Side-chain preferences of a minibinder against a HEPN domain-containing protein

The starting design is a 71-residue minibinder that lays two helices against its target, a HEPN domain-containing protein. Every structure and every verdict on binding given here comes from computation, and none from experiment.

Target sequence: MKEEVVLRWLKKAENDLKTVKHLLILEDAPTDVIAFHCQQAVEKYFKAYLTQVDVRVKKTHDLETILALCIEKDKKFERLDKDGIYELTFYAVEIRYPEEYIELRIDEARALYETAKEVKEFVVERLREKGLRW

Starting design: NLEALEARMEQLRRDIARLERQVAENSALAERSGGAEREQAVFLTQVYGRILGVTQRKLARTEEEYRRAAQ

Computed backbone of the complex, before any changes:
Amino acid sequence: MKEEVVLRWLKKAENDLKTVKHLLILEDAPTDVIAFHCQQAVEKYFKAYLTQVDVRVKKTHDLETILALCIEKDKKFERLDKDGIYELTFYAVEIRYPEEYIELRIDEARALYETAKEVKEFVVERLREKGLRW
Amino acid sequence: NLEALEARMEQLRRDIARLERQVAENSALAERSGGAEREQAVFLTQVYGRILGVTQRKLARTEEEYRRAAQ
């Protein structure tokens, strides 16, 4: 039940990362879409963890708010790259205001993908420590 | 190399100026608004403020890289 929900979050997050991986090989890669899927992946990895530790999360794209809940449960989450996480929230907001878009370069989009992979690896390790197997 | 770093610093400075305006505008809106409008203005102030700090650190690192490359 709970474990199944956790695994569904992980699967959906992995699909977001797979999408980013494929988009990054394009010559004129759509960096705004890449950032969006990186934010979605991180949000889902955090929600997978919070589901495992019985924390209910209101719908939000503010990763700092979600990360704060994770930190309350396990201080190790403070090790994550907060600057990359702030950027992900910012780009999720910016997609709603296209007339004021700050352009994201491809090397910056690659850095956001690395941030999302670091969150994946971190969350997976925390879930294994909680006894989740898959 | 040096030209790319100079272009990057110029871009970062423009981004900082825009972010400062967004922080000021949303902060002012939060002070004169209530309800959902205030909540969104407070949220945007926080988002733009956090990324302003990130962008300022990027500029500082790029300026240091430029100084090293110019030696």

The binder's second helix crosses a largely helical target surface. Binder V47, Y48 and I51 gather around target F90, with binder F43 and V54 on either side, while binder R50, R57 and K58 form salt bridges with acidic target residues. From the first helix, binder D15, R18 and L19 lie against I102 in a target loop.

Trial 1. The edit R50V replaces an arginine in the binder's second helix that pairs with target D62 and E64 and rests against Y86. The variant comes out behind the start in the prediction. No reliable placement on the target is found, so the valine's contacts are unknown, although losing a positive charge beside acidic residues is a plausible cause.

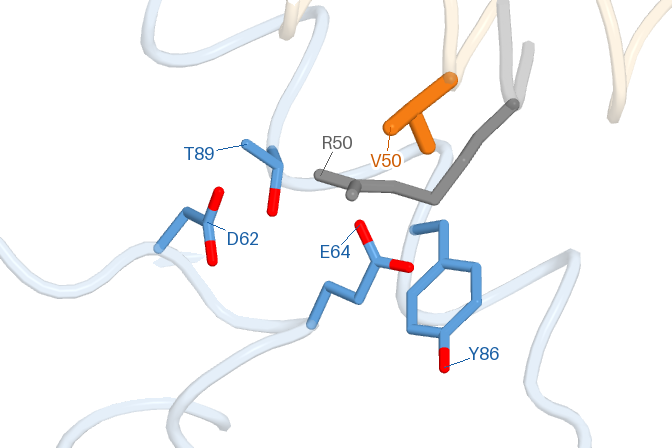
R50V beside target D62, E64 and Y86, with the old side chain in gray, the new one in orange and target residues in blue. Only one of the repeated predictions is pictured each time, with dashes for its possible hydrogen bonds; the description keeps to bonds found in a majority of the models.

Trial 2. With the start still the working design, R50Y puts an aromatic ring in place of the same partner of target D62 and E64. In the prediction, this too comes out behind. The binder's placement is again uncertain; tyrosine can form hydrogen bonds, but presumably cannot make up for the charge.

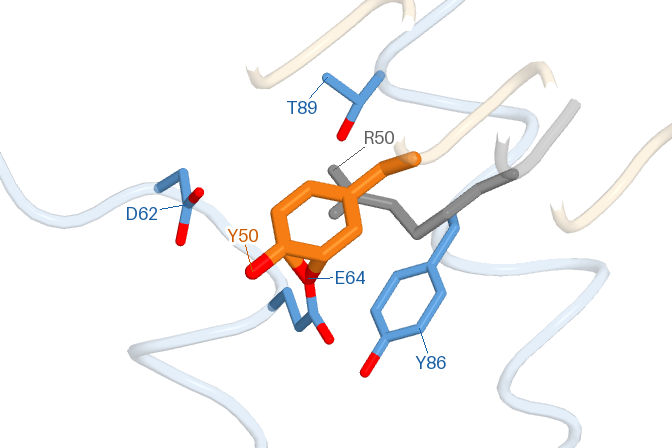
R50Y with target D62, E64, Y86 and T89.

Trial 3. At the next binder position, I51M exchanges a branched side chain touching target E87 and F90 for a longer, unbranched one. It comes out far ahead in the prediction and becomes the working design. Methionine keeps those neighbours and also reaches target Y91. Its flexible chain and polarizable sulfur probably fit this aromatic patch better.

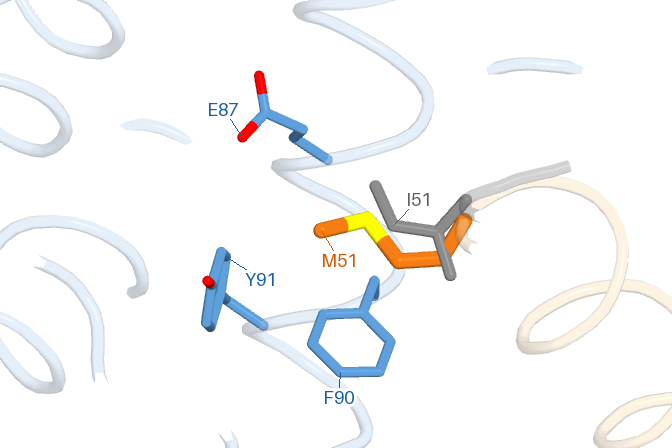
I51M with target E87, F90 and Y91.

Trial 4. M51W sets the largest side chain where methionine meets target E87, F90 and Y91. The prediction puts it far behind the working design. The complex is too uncertain to read contacts from, but the rigid indole may simply not fit the space.

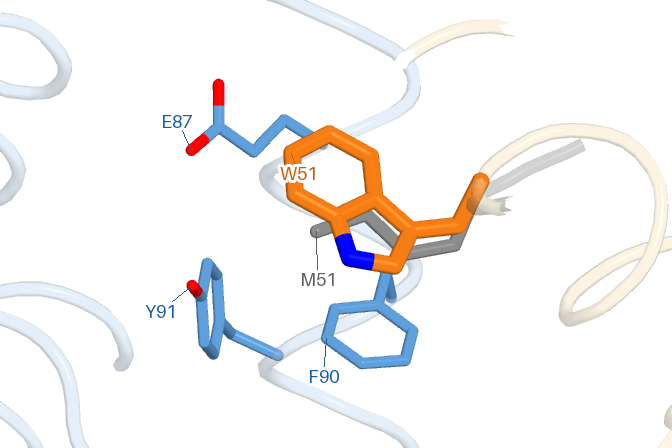
M51W beside target E87, F90 and Y91.

Trial 5. One turn further along the helix, V54Y enlarges a valine that sits against target D83, Y86 and E87. This variant comes out far behind in the prediction. It has no dependable binding geometry, so crowding between the binder and target helices is only a possible explanation.

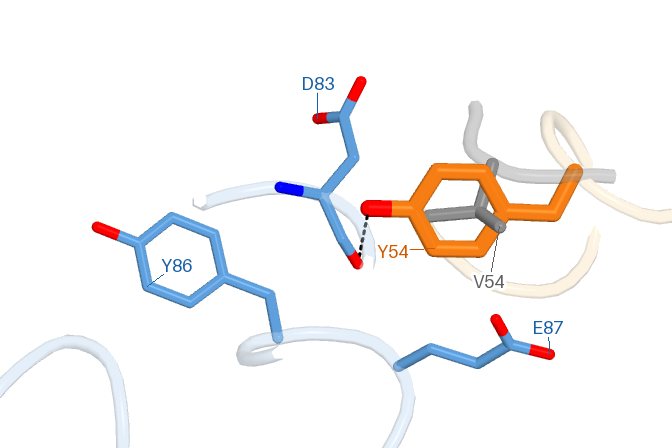
V54Y with target D83, Y86 and E87.

Trial 6. Earlier in the second helix, F43M replaces a ring lying against target D62 and V93. The two designs come out about level in the prediction, and phenylalanine stays. Methionine touches V93 but not D62, and binder R18 loses its salt bridge to target E94. Either hydrophobic side chain seems enough to cover V93.

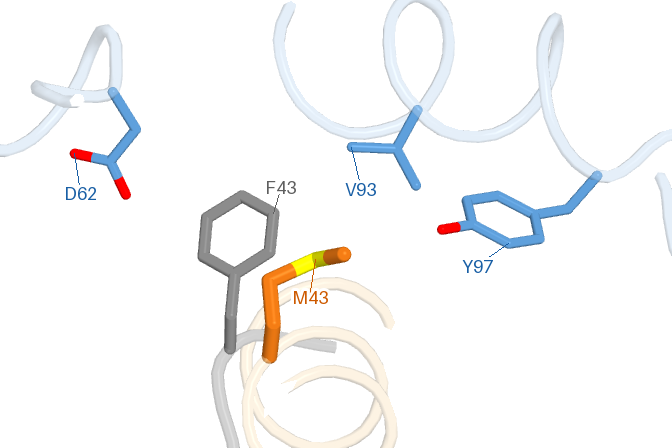
F43M with target D62, V93 and Y97.

Trial 7. R57E reverses the charge of the second-helix residue that forms a salt bridge with target D83. In the prediction it falls far behind. The glutamate now sits close to the acidic D83, and binder R18 loses its contacts with target E94 and E100. Turning an attraction into a repulsion is the likely cause, perhaps also unsettling the first helix.

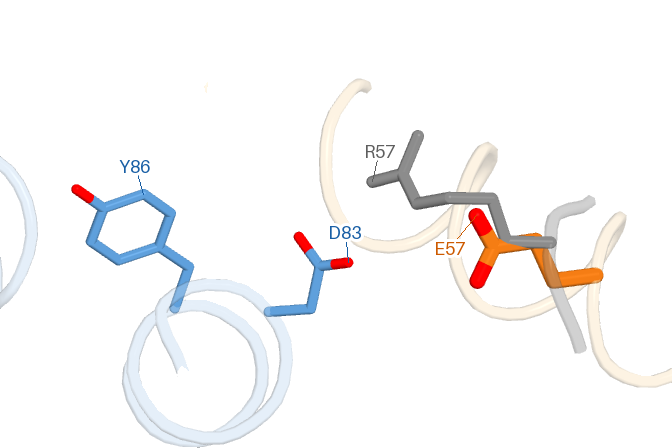
R57E with target D83 and Y86.

Trial 8. M51G removes the side chain that spans target E87, F90 and Y91. The result comes out far behind in the prediction. Glycine only grazes F90, and the surroundings rearrange: binder K58 gains a hydrogen bond to target Y91, for example, while binder V54 loses target D83 and Y86. The edit probably leaves a hollow in the interface, and glycine also tends to destabilize helices.

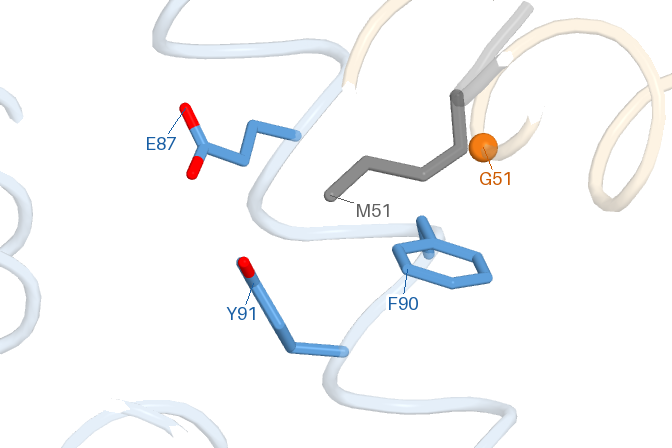
M51G with target E87, F90 and Y91.

Trial 9. Q46R changes a second-helix glutamine that makes no lasting contact with the target. It comes out far ahead in the prediction, and the working design now carries both I51M and Q46R. The new arginine forms salt bridges with target D62 and E64 and takes over the packing against E64 from binder R50, while binder V47 gains contact with target T89. This acidic patch appears to reward additional positive charge.

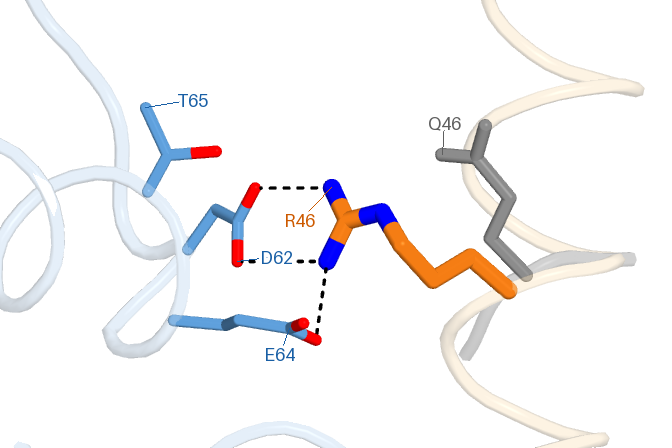
Q46R with target D62, E64 and T65.

Trial 10. M51L substitutes a branched residue of similar size for the methionine against target E87, F90 and Y91. Leucine comes out behind the new working design in the prediction. It keeps E87 and F90 but misses Y91, while binder L19 and V47 lose target F90 and T89, respectively. Reach and shape seem to matter here as well as hydrophobicity.

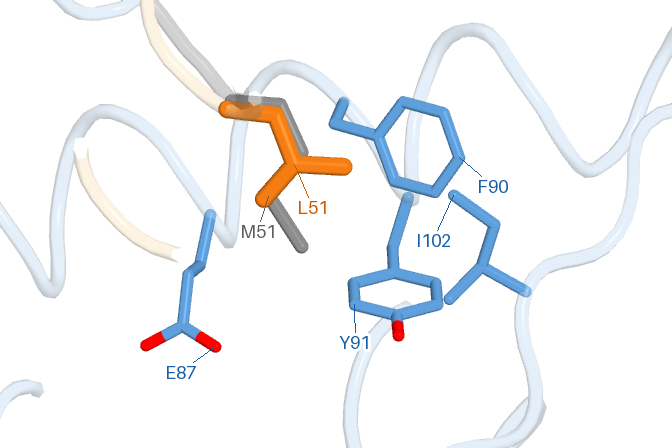
M51L with target E87, F90, Y91 and I102.

Trial 11. R50W replaces an arginine that, in the current working design, pairs with target E64 and leans on Y86. The prediction leaves this variant far behind. Tryptophan still touches Y86, but the salt bridge is gone, binder R46 no longer packs against target E64, and binder V54 loses target Y86. Its bulk may disturb the neighbours, adding to the cost of the lost charge.

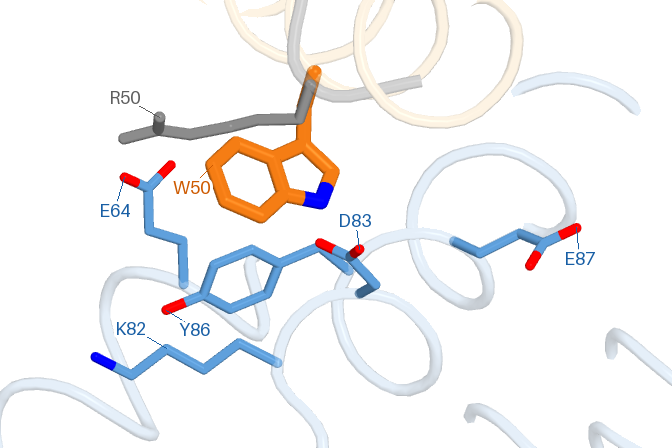
R50W with target E64, D83, Y86 and E87.

Trial 12. M51V shortens the binder side chain that contacts target E87, F90 and Y91. It comes out behind in the prediction. Valine settles against target Y86 and F90, giving up E87 and Y91. Like isoleucine and leucine, it appears too short to span the patch that methionine covers.

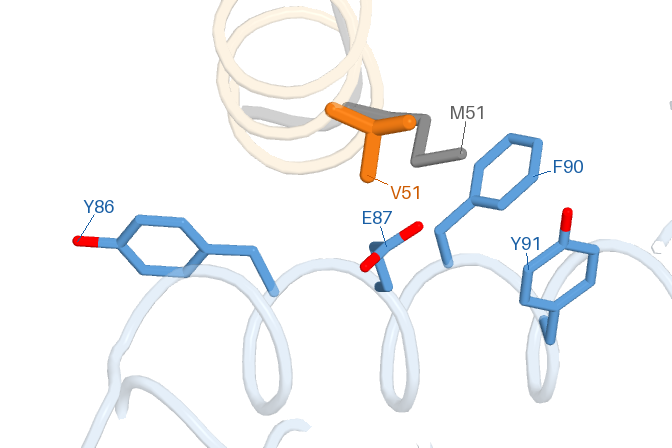
M51V with target Y86, E87, F90 and Y91.

Trial 13. R50Y is tried again, now alongside binder R46 and M51, at the arginine that meets target E64 and Y86. This time it comes out far behind in the prediction. Tyrosine retains only Y86; binder R46 loses its packing against target E64, and binder V54 loses target D83 and Y86, although binder F43 gains target T89. The nearby R46 does not seem to make R50 dispensable.

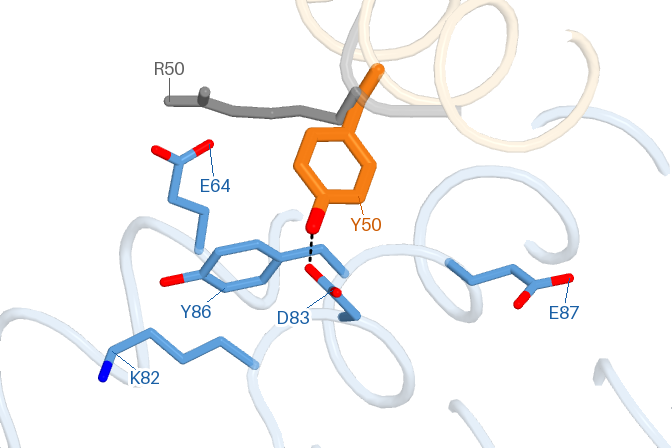
R50Y with target E64, D83, Y86 and E87.

Trial 14. R50F trades the same arginine, in contact with target E64 and Y86, for a wholly nonpolar ring. Far behind is also where this variant comes out in the prediction. Phenylalanine lies against target D83, Y86 and E87, while binder V54 loses D83 and Y86 and binder M51 loses target Y91. The ring appears to compete with V54 for the same surface while offering no charge to the acids around it.

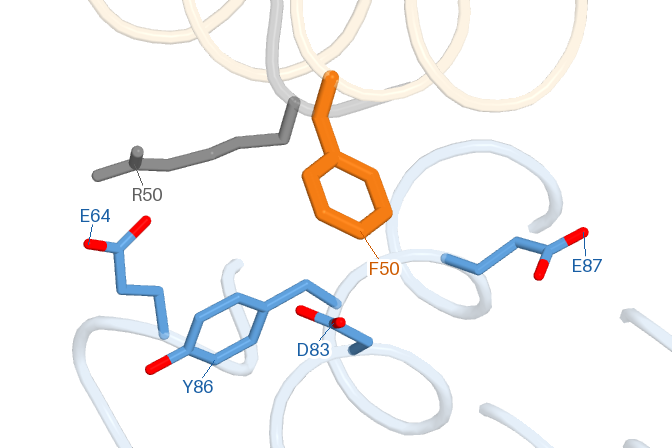
R50F with target E64, D83, Y86 and E87.

Trial 15. R50V, repeated on the current working design, puts a small side chain where arginine engages target E64 and Y86. The prediction places it behind. Valine keeps Y86 without the salt bridge, and contacts shift elsewhere, with binder M51 trading target E87 for I102. The setback is milder than with the rings on this same design, which suggests that lost charge and added bulk each carry a cost.

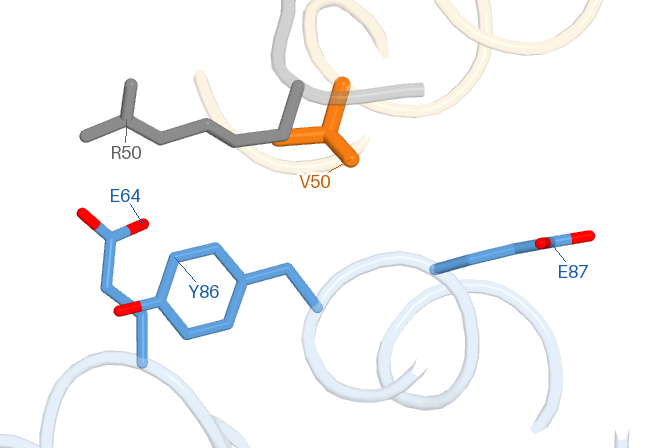
R50V with target E64, Y86 and E87.

Trial 16. In the binder's first helix, D15M replaces an aspartate resting on target I102 with a hydrophobic residue. It comes out roughly even in the prediction and is not carried forward. Methionine contacts target F90 instead, and binder L19 also loses I102, so the gain and the losses may cancel.

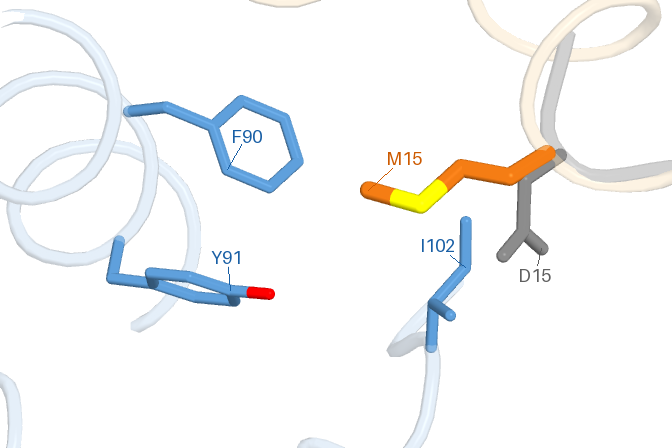
D15M with target F90, Y91 and I102.

The best design of the series carries Q46R and I51M. It comes out far ahead of the start in the prediction, and its interface is modelled with confidence.

Final design: NLEALEARMEQLRRDIARLERQVAENSALAERSGGAEREQAVFLTRVYGRMLGVTQRKLARTEEEYRRAAQ

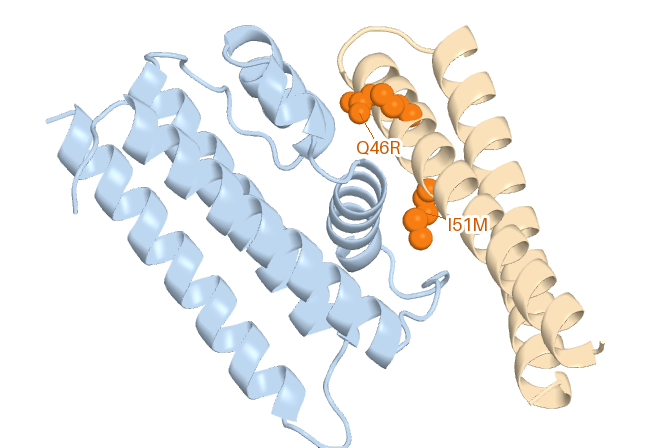
The whole final complex, with the target in pale blue, the binder in pale orange and the side chains of binder R46 and M51 as orange spheres.

Against this target, the predictions favor a closely fitted hydrophobic centre flanked by positive charge, carried mainly by the binder's second helix. At the centre, binder position 51 does best with methionine, the only residue tried there that is seen to reach target Y91 as well as E87 and F90. Branched side chains, glycine and tryptophan all fare worse. Binder position 54 favors compact valine over tyrosine, whereas positions 43 and 15 accept methionine with little predicted change. Binder V47, Y48 and K58, with R18 and L19 in the first helix, also contact the target, but their preferences are untested.

Around that centre, the predictions favor arginine at binder position 46 for target D62 and E64, at 50 for target E64 and Y86, and at 57 for target D83. They argue against an acidic residue facing D83 and against uncharged replacements for binder R50, particularly aromatic rings once R46 and M51 are in place.